Target, Immunity protein 63 domain-containing protein from Acidobacteriota (possibly a single domain of it): MTKELKILQAEYNELCQRVRPYDGQYTILTEREDVGVAHVEFTGGEYHYIVTERGLDLERRSTADRCEILYWMIYSLTFWMGVEFEFKNRIEGPDSRRMIFAHWLEQMKKADQAMADRLEIDIAEILAKNPFIDQDSSG

Starting minibinder: MSEIVERARRLLRNFPAPLQFKLLRALEPLAPELIEEMEDEEEKEYIKEQFDEMSDELFEKMKRQ

Predicted starting complex, target first:
């Protein structure tokens, strides 16, 4: 693993420990696994955030800025946490995304307030295209 | 009844395509945990098959874009 990827991993671990502390270390994937999970490469002076499945690039983003790729990584982790939380604590009636987005932001705030401010904007953009739809509670 | 599958499919439809993939990756490890206590092995297999089908459907959708 390159020096740049080791630094990224250490910074990623620091942010993850703020969100969900544990005695081990959070690591990053640096090799393609082709099962819909992200891995990171450092080439050409840039970090590459790559999601592959069955030989297809589902997502590919590049940046020279570690803060940017850290946002992409923490964004994904905290999103997963929001989904997990809603799935285990479901409340009938409200759009389930209400709980997902609330928990997602809450976890991101633990990592970094500036990242959370950015996430708030990204969530607003999601809602602009897909507004909340609440179900009848009688159902 | 496959409430788990219905909830997952409803969530997928309510997210934009780029997040649908991340959503499905979040749900896949949760499904085994939730169905482990179920007694009906056929329903367990149906749920697993439905998650595989959701993944295939989304993958084919992403290929066309």
């Amino acid at each position: 693993m390159t020096k740049e990827l080791k630094i990224l991993q250490a910074e990623y671990n620091e942010l993850c420990q703020r969100v969900r502390p544990y005695d081990g270390q959070y690591t990053i994937l640096t090799e393609r696994e082709d099962v819909g999970v992200a891995h990171v490469e450092f080439t050409g002076g840039e970090y590459h955030y790559i999601v592959t499945e069955r030989g297809l690039d589902l997502e590919r983003r590049s940046t020279a800025d570690r803060c940017e790729i850290l946002y992409w990584m923490i964004y994904s982790l905290t999103f997963w946490m929001g989904v997990e939380f809603e799935f285990k604590n479901r409340i009938e009636g409200p759009d389930s995304r209400r709980m997902i987005f609330a928990h997602w932001l809450e976890q991101m705030k633990k990592a970094d307030q500036a990242m959370a401010d950015r996430l708030e904007i990204d969530i607003a953009e999601i809602l602009a295209k897909n507004p909340f739809i609440d179900q009848d509670s009688s159902g | 009844m496959s409430e788990i599958v219905e909830r997952a499919r409803r969530l997928l439809r309510n997210f934009p395509a780029p997040l649908q993939f991340k959503l499905l990756r979040a749900l896949e490890p949760l499904a085994p945990e939730l169905i482990e206590e179920m007694e009906d092995e056929e329903e367990k297999e149906y749920i697993k098959e439905q998650f595989d089908e959701m993944s295939d459907e989304l993958f084919e959708k992403m290929k066309r874009q």

All structures and binding effects here come from computation, not measurement.

## Position 22

Q: In the starting design, the first parent, Lys22 of helix 2 forms a salt bridge with target Glu59, hydrogen-bonds to Ser76 and lies against Tyr75 and Phe79. How does alanine in its place look for binding?

A: Very poor; predicted binding deteriorates sharply, and no reliable pose emerges. Alanine presumably lacks the reach and charge to engage those partners.

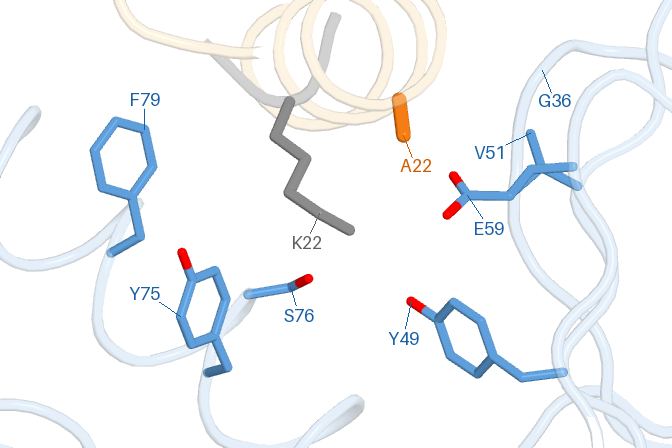
Alanine replacing Lys22 near target Glu59, Ser76 and Phe79, with the old side chain gray, the new orange and target residues blue. Each close-up shows one of several predicted models, with close polar atoms joined by dashes; the text counts only contacts that most of the models share.

## Positions 4 and 59

Q: Binder Ile4 (helix 1) touches target Phe87, and binder Phe59 (helix 3) rests on target Glu53, Arg54 and Leu56. Would glycine in place of Ile4 and glutamine in place of Phe59 keep, gain or lose binding?

A: They are likely to lose much of it. No convincing complex forms. Both replacements remove hydrophobic surface, so either could be responsible.

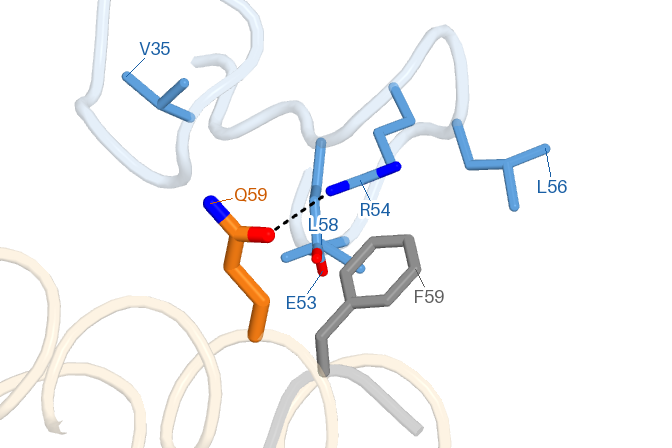
Glutamine replacing Phe59 near target Glu53, Arg54 and Leu56.

## Position 16

Q: Pro16, in a binder loop, sits against target Ile126. Does a candidate with lysine in its place bind worse than the parent?

A: Yes, it is predicted to be worse. The lysine finds no lasting partner, and nearby binder Phe15 and Leu19 lose contacts. Proline's rigid ring may hold this loop in shape.

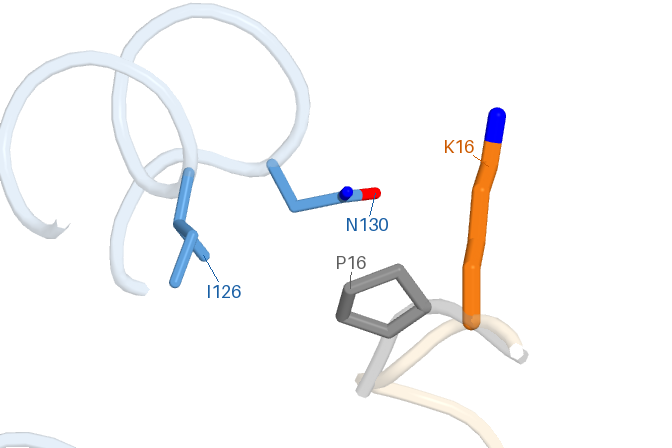
Lysine replacing Pro16 near target Ile126 and Asn130.

## Positions 11 and 16

Q: Binder Leu11, in helix 1, meets target Ile100. Is valine in place of Leu11, with alanine in place of Pro16, expected to enhance or reduce affinity?

A: Expected to reduce it greatly, leaving the pose uncertain. The smaller side chains may fall short of target Ile100 and Ile126, though their effects cannot be separated.

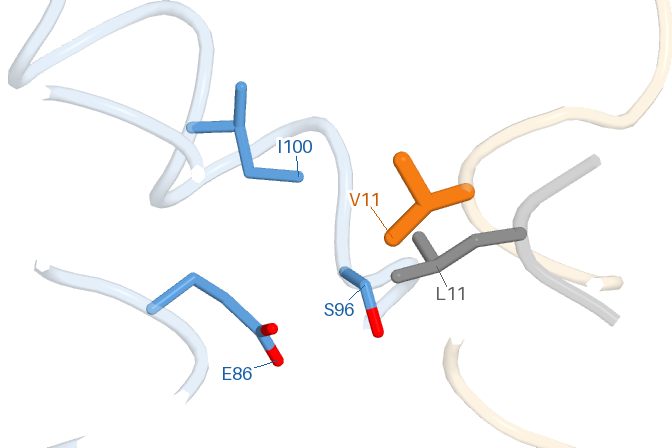
Valine replacing Leu11 near target Ser96 and Ile100.

## Position 26

Q: Binder Ala26, in helix 2, nestles against target Trp80 and Val83, its backbone hydrogen-bonding to Trp80. Could glutamate in its place cost the binder some grip?

A: Yes, the predicted grip loosens drastically, with no dependable pose. A larger, charged side chain probably cannot fit this close hydrophobic contact.

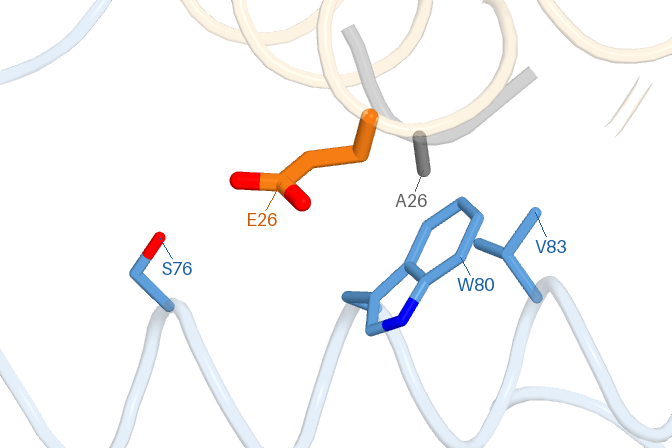
Glutamate replacing Ala26 near target Trp80 and Val83.

## Positions 4, 7, 14 and 21

Q: Binder Ile4 and Arg7 touch target Phe87, Asn14 meets target Arg97, and Phe21 meets target Gly36, Val51 and Leu58. Is glutamate in place of both Ile4 and Arg7, glutamine in place of Asn14 and tyrosine in place of Phe21 likely to harm binding?

A: Yes, likely very harmful. The binder has no credible placement. Acidic groups beside target Phe87 are one possible cause among several.

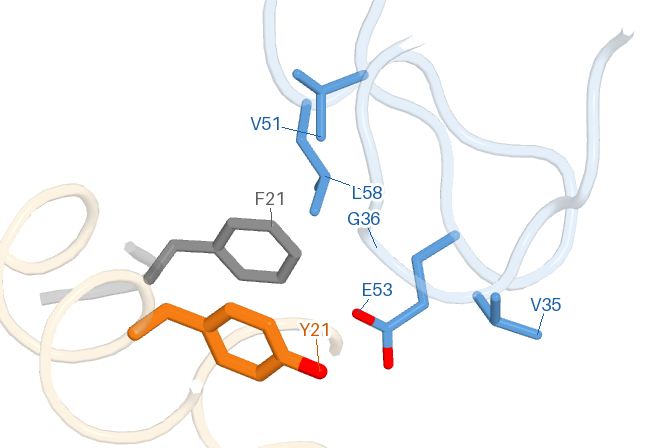
Tyrosine replacing Phe21, laid onto the parent's pose, near target Gly36, Val51 and Leu58.

## Position 7

Q: Binder Arg7, in helix 1, hydrogen-bonds to the backbone of target Phe87 and lies against that residue and the like-charged Arg90. How does tyrosine in its place look?

A: Promising; predicted binding improves, and this candidate becomes the parent. Tyrosine hydrogen-bonds to target Glu86 and still contacts Phe87 and Arg90. It probably helps by relieving repulsion while keeping a polar group.

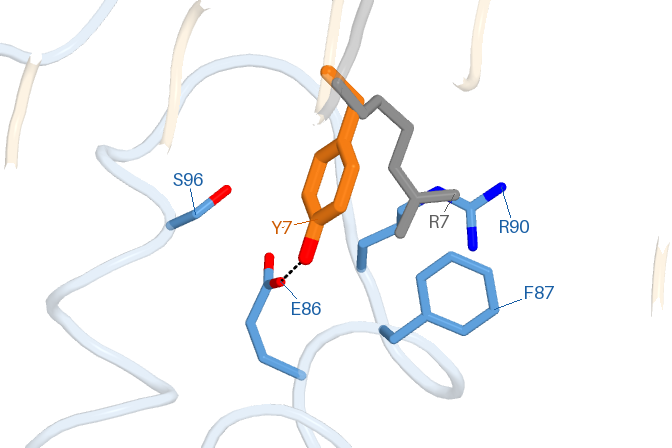
Tyrosine replacing Arg7 near target Glu86, Phe87 and Arg90.

## Positions 10, 14, 23 and 26

Q: Binder Arg10 grazes target Gln135, Asn14 meets target Arg97, Leu23 touches target Phe79 and Val83, and Ala26 adjoins target Trp80 and Val83. Would tyrosine in place of both Arg10 and Asn14, phenylalanine in place of Leu23 and glycine in place of Ala26 keep, gain or lose binding?

A: They are likely to lose a great deal. Tyr14 reaches target Ile133, but Gly26 only brushes Trp80, and binder Leu11 and Phe15 leave target Ile100. Added bulk and lost packing may both contribute.

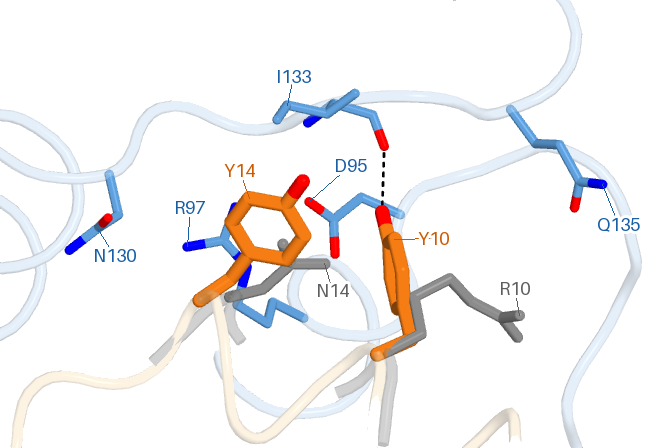
Tyrosines replacing Asn14 and Arg10 near target Arg97, Ile133 and Gln135.

## Positions 14 and 18

Q: Binder Asn14 hydrogen-bonds through its backbone to target Arg97, while Pro18 has no regular partner. With aspartate in place of Asn14 and glutamate in place of Pro18, is binding worse than the parent's?

A: No, the predictions are comparable, and the parent stays. Asp14 keeps the backbone bond, which may explain the tolerance despite like-charged target Asp95 nearby. Glu18 stays unengaged.

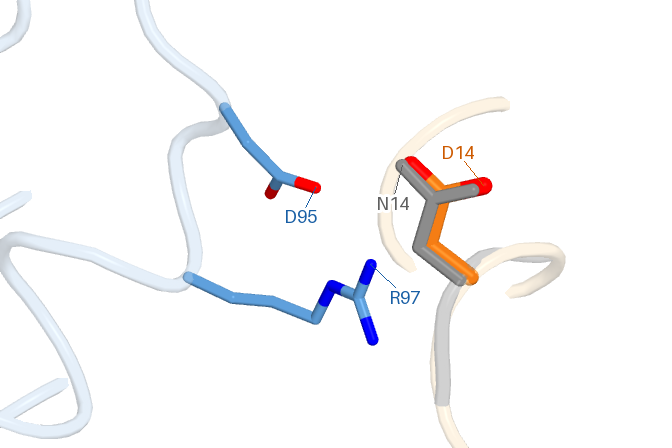
Aspartate replacing Asn14 near target Asp95 and Arg97.

## Positions 11 and 29

Q: Binder Leu11 contacts target Ile100, and Pro29 of helix 2 skims target Trp80. Is phenylalanine in place of each expected to enhance or reduce affinity?

A: Expected to reduce it sharply. Phe29 settles against target Trp80, but Phe11 trades Ile100 for Ser96. The ring may be too bulky at position 11, though neither replacement is tested alone.

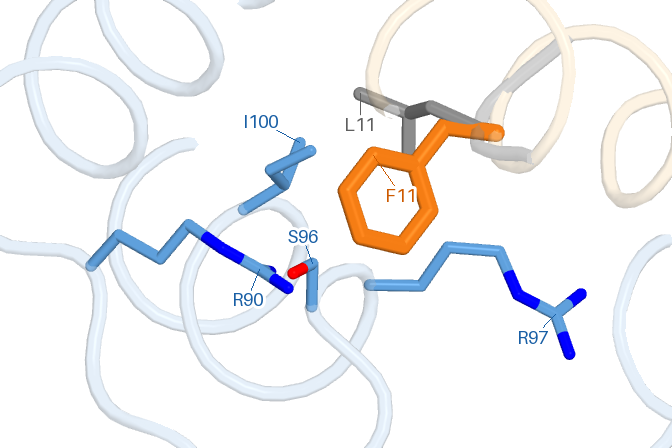
Phenylalanine replacing Leu11 near target Ser96 and Ile100.

## Position 22 again

Q: Binder Lys22 now bonds with target Tyr49, Glu59 and Ser76 while lying along Phe79. Could phenylalanine in its place cost some grip?

A: Yes, the modelled grip loosens greatly. The ring touches target Ser76 and Phe79 but makes no polar bonds. Together with the alanine result, this suggests that lysine's charged tip matters more than bulk.

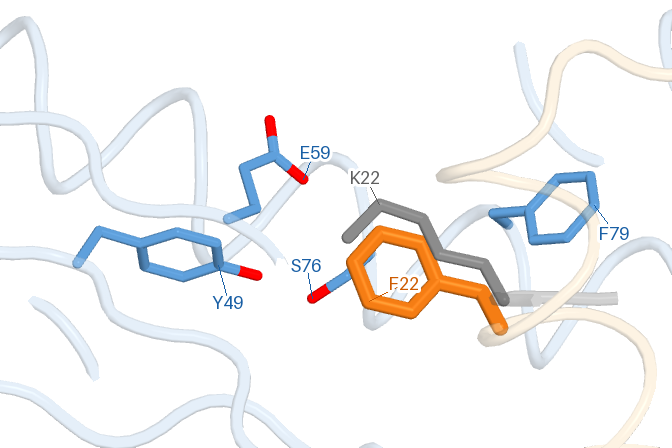
Phenylalanine replacing Lys22 near target Tyr49, Glu59, Ser76 and Phe79.

## Positions 7 and 62

Q: Binder Tyr7 engages target Glu86, Phe87 and Arg90, and Met62 of helix 3 touches target Leu58. Is histidine in place of Tyr7, with lysine in place of Met62, likely to be harmful?

A: No, likely beneficial, and both are carried forward. His7 keeps tyrosine's contacts, Lys62 lies against target Leu56, and binder Glu3 gains a salt bridge with target Arg90. That bridge may help, but neither replacement can be credited alone.

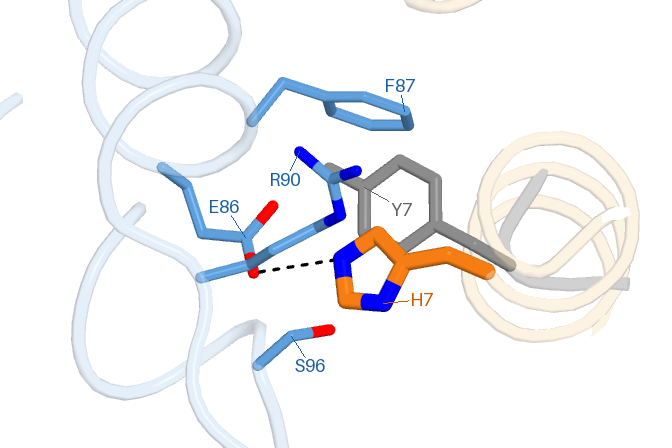
Histidine replacing Tyr7 near target Glu86, Phe87 and Arg90.

## Positions 16 and 59

Q: Binder Pro16 lightly touches target Ile126 and Asn130, while binder Phe59 spans target Glu53, Arg54, Leu56 and Leu58. How do glutamine in place of Pro16 and alanine in place of Phe59 look?

A: Very poor; computed binding falls steeply. Gln16 meets target Asn130, but Ala59 hardly reaches Leu56. Losing the aromatic cover, the loop's stiffness or both could explain it.

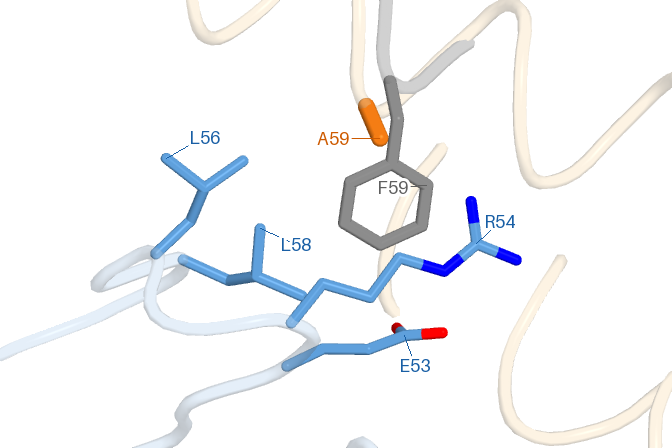
Alanine replacing Phe59 near target Glu53, Arg54, Leu56 and Leu58.

## Positions 19 and 32

Q: In helix 2, binder Leu19 contacts target Tyr75, Phe79 and Ile126, while Pro32 has no stable contact. Would methionine in place of Leu19 and alanine in place of Pro32 keep, gain or lose binding?

A: They are likely to gain binding, and both join the parent. Met19 reaches target Trp104 as well as Phe79 and Ile126, while Ala32 stays free. Flexible methionine may fit this hydrophobic patch better, or removing proline may steady the helix.

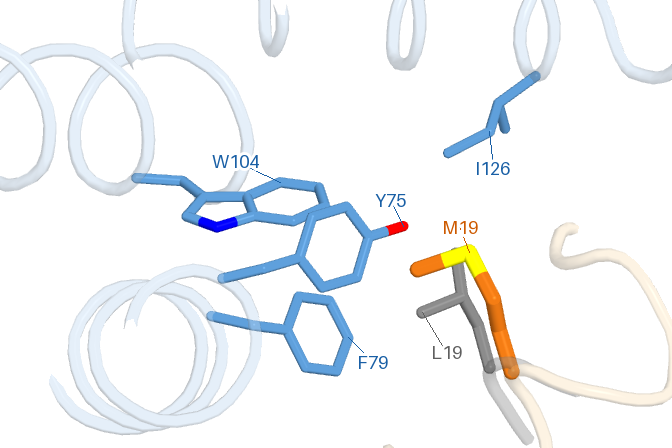
Methionine replacing Leu19 near target Phe79, Trp104 and Ile126.

## Positions 8, 10, 29 and 31

Q: Binder Ala8 and Arg10 lack steady partners, Pro29 touches target Trp80, and Ala31 grazes target Phe87. With asparagine in place of Ala8, lysine in place of Arg10 and valine in place of both Pro29 and Ala31, is binding worse than the parent's?

A: No, it is predicted to be better, making this the new parent. Asn8 and His7 hydrogen-bond to target Arg90, and Lys10 brushes Gln135. Val29 keeps the contact with target Trp80, while Val31 sits more fully against Phe87. Polar and hydrophobic gains may both contribute.

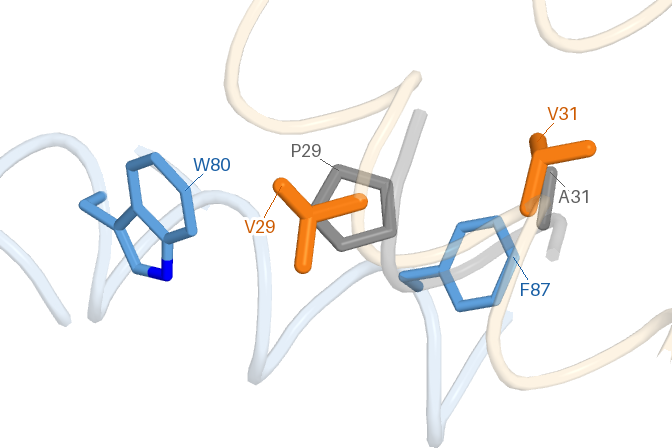
Valines replacing Pro29 and Ala31 near target Trp80 and Phe87.

## Positions 26, 28, 56 and 62

Q: Binder Ala26 adjoins target Trp80 and Val83, Glu28 is near target Glu53, Asp56 pairs with target Arg54, and Lys62 touches target Leu56. Are serine in place of Ala26, asparagine in place of Glu28, glutamate in place of Asp56 and proline in place of Lys62 expected to enhance or reduce affinity?

A: Expected to reduce it severely, with no trustworthy pose. Serine brings polarity to a hydrophobic contact and proline may disrupt helix 3, but the cause is unresolved.

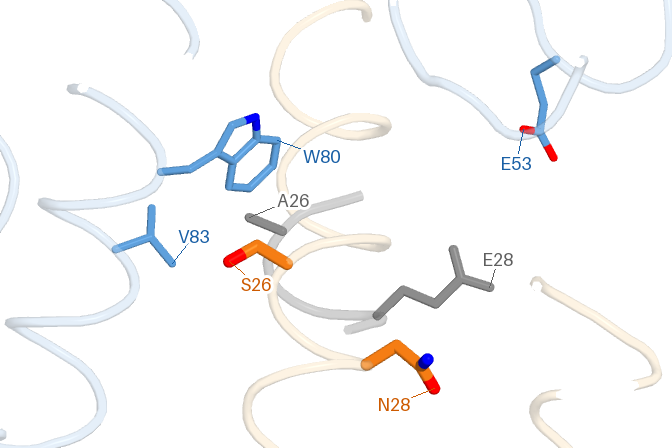
Serine replacing Ala26 and asparagine replacing Glu28 near target Glu53, Trp80 and Val83.

## Positions 11 and 21

Q: Binder Leu11 rests on target Ile100, and Phe21 on target Leu58. Could tyrosine in place of Leu11 and tryptophan in place of Phe21 cost some grip?

A: Yes, the predicted grip loosens greatly. Both keep their partners, and Trp21 adds target Glu53. Tyr11 hydrogen-bonds to target Glu86, while binder His7 loses that bond. Crowding is possible, but the contacts do not clearly explain so large a drop.

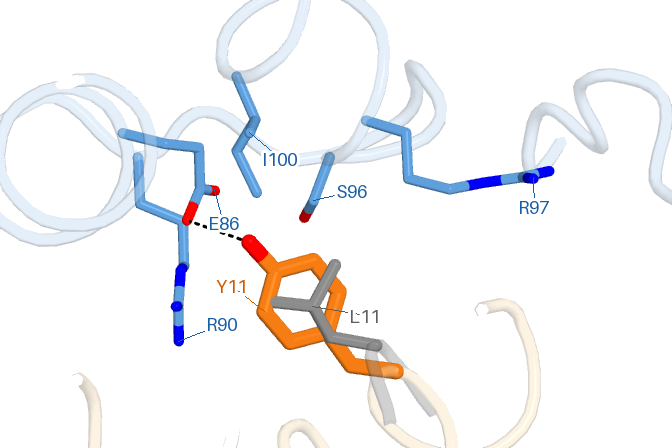
Tyrosine replacing Leu11 near target Glu86, Ser96 and Ile100.

## What the target wants

The best design carries His7, Asn8, Lys10, Met19, Val29, Val31, Ala32 and Lys62. It is predicted to bind far better than the start, with a confidently modelled interface.

Its sequence: MSEIVEHNRKLLRNFPAPMQFKLLRALEVLVAELIEEMEDEEEKEYIKEQFDEMSDELFEKKKRQ

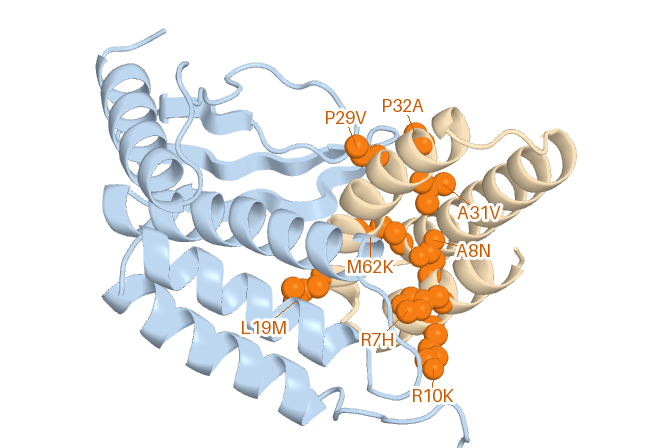
The final complex, with the target pale blue, the binder pale orange and side chains that differ from the start as orange spheres.

The predictions favor a hydrophobic binder face, with Phe15, Met19, Leu23, Ala26, Val29 and Val31 covering target Phe79, Trp80, Val83, Phe87 and Trp104. Within it, binder Lys22 supplies a positive charge for target Glu59 and a hydrogen bond to Ser76. Beside target Glu86 and Arg90, they favor a hydrogen-bonding ring, histidine or tyrosine, at binder position 7.

They disfavor alanine or phenylalanine at binder position 22, lysine at 16 and glutamate at 26. They also favor keeping Leu11 against target Ile100 and Phe59 over target Glu53, Arg54 and Leu58, although that evidence comes only from combined replacements.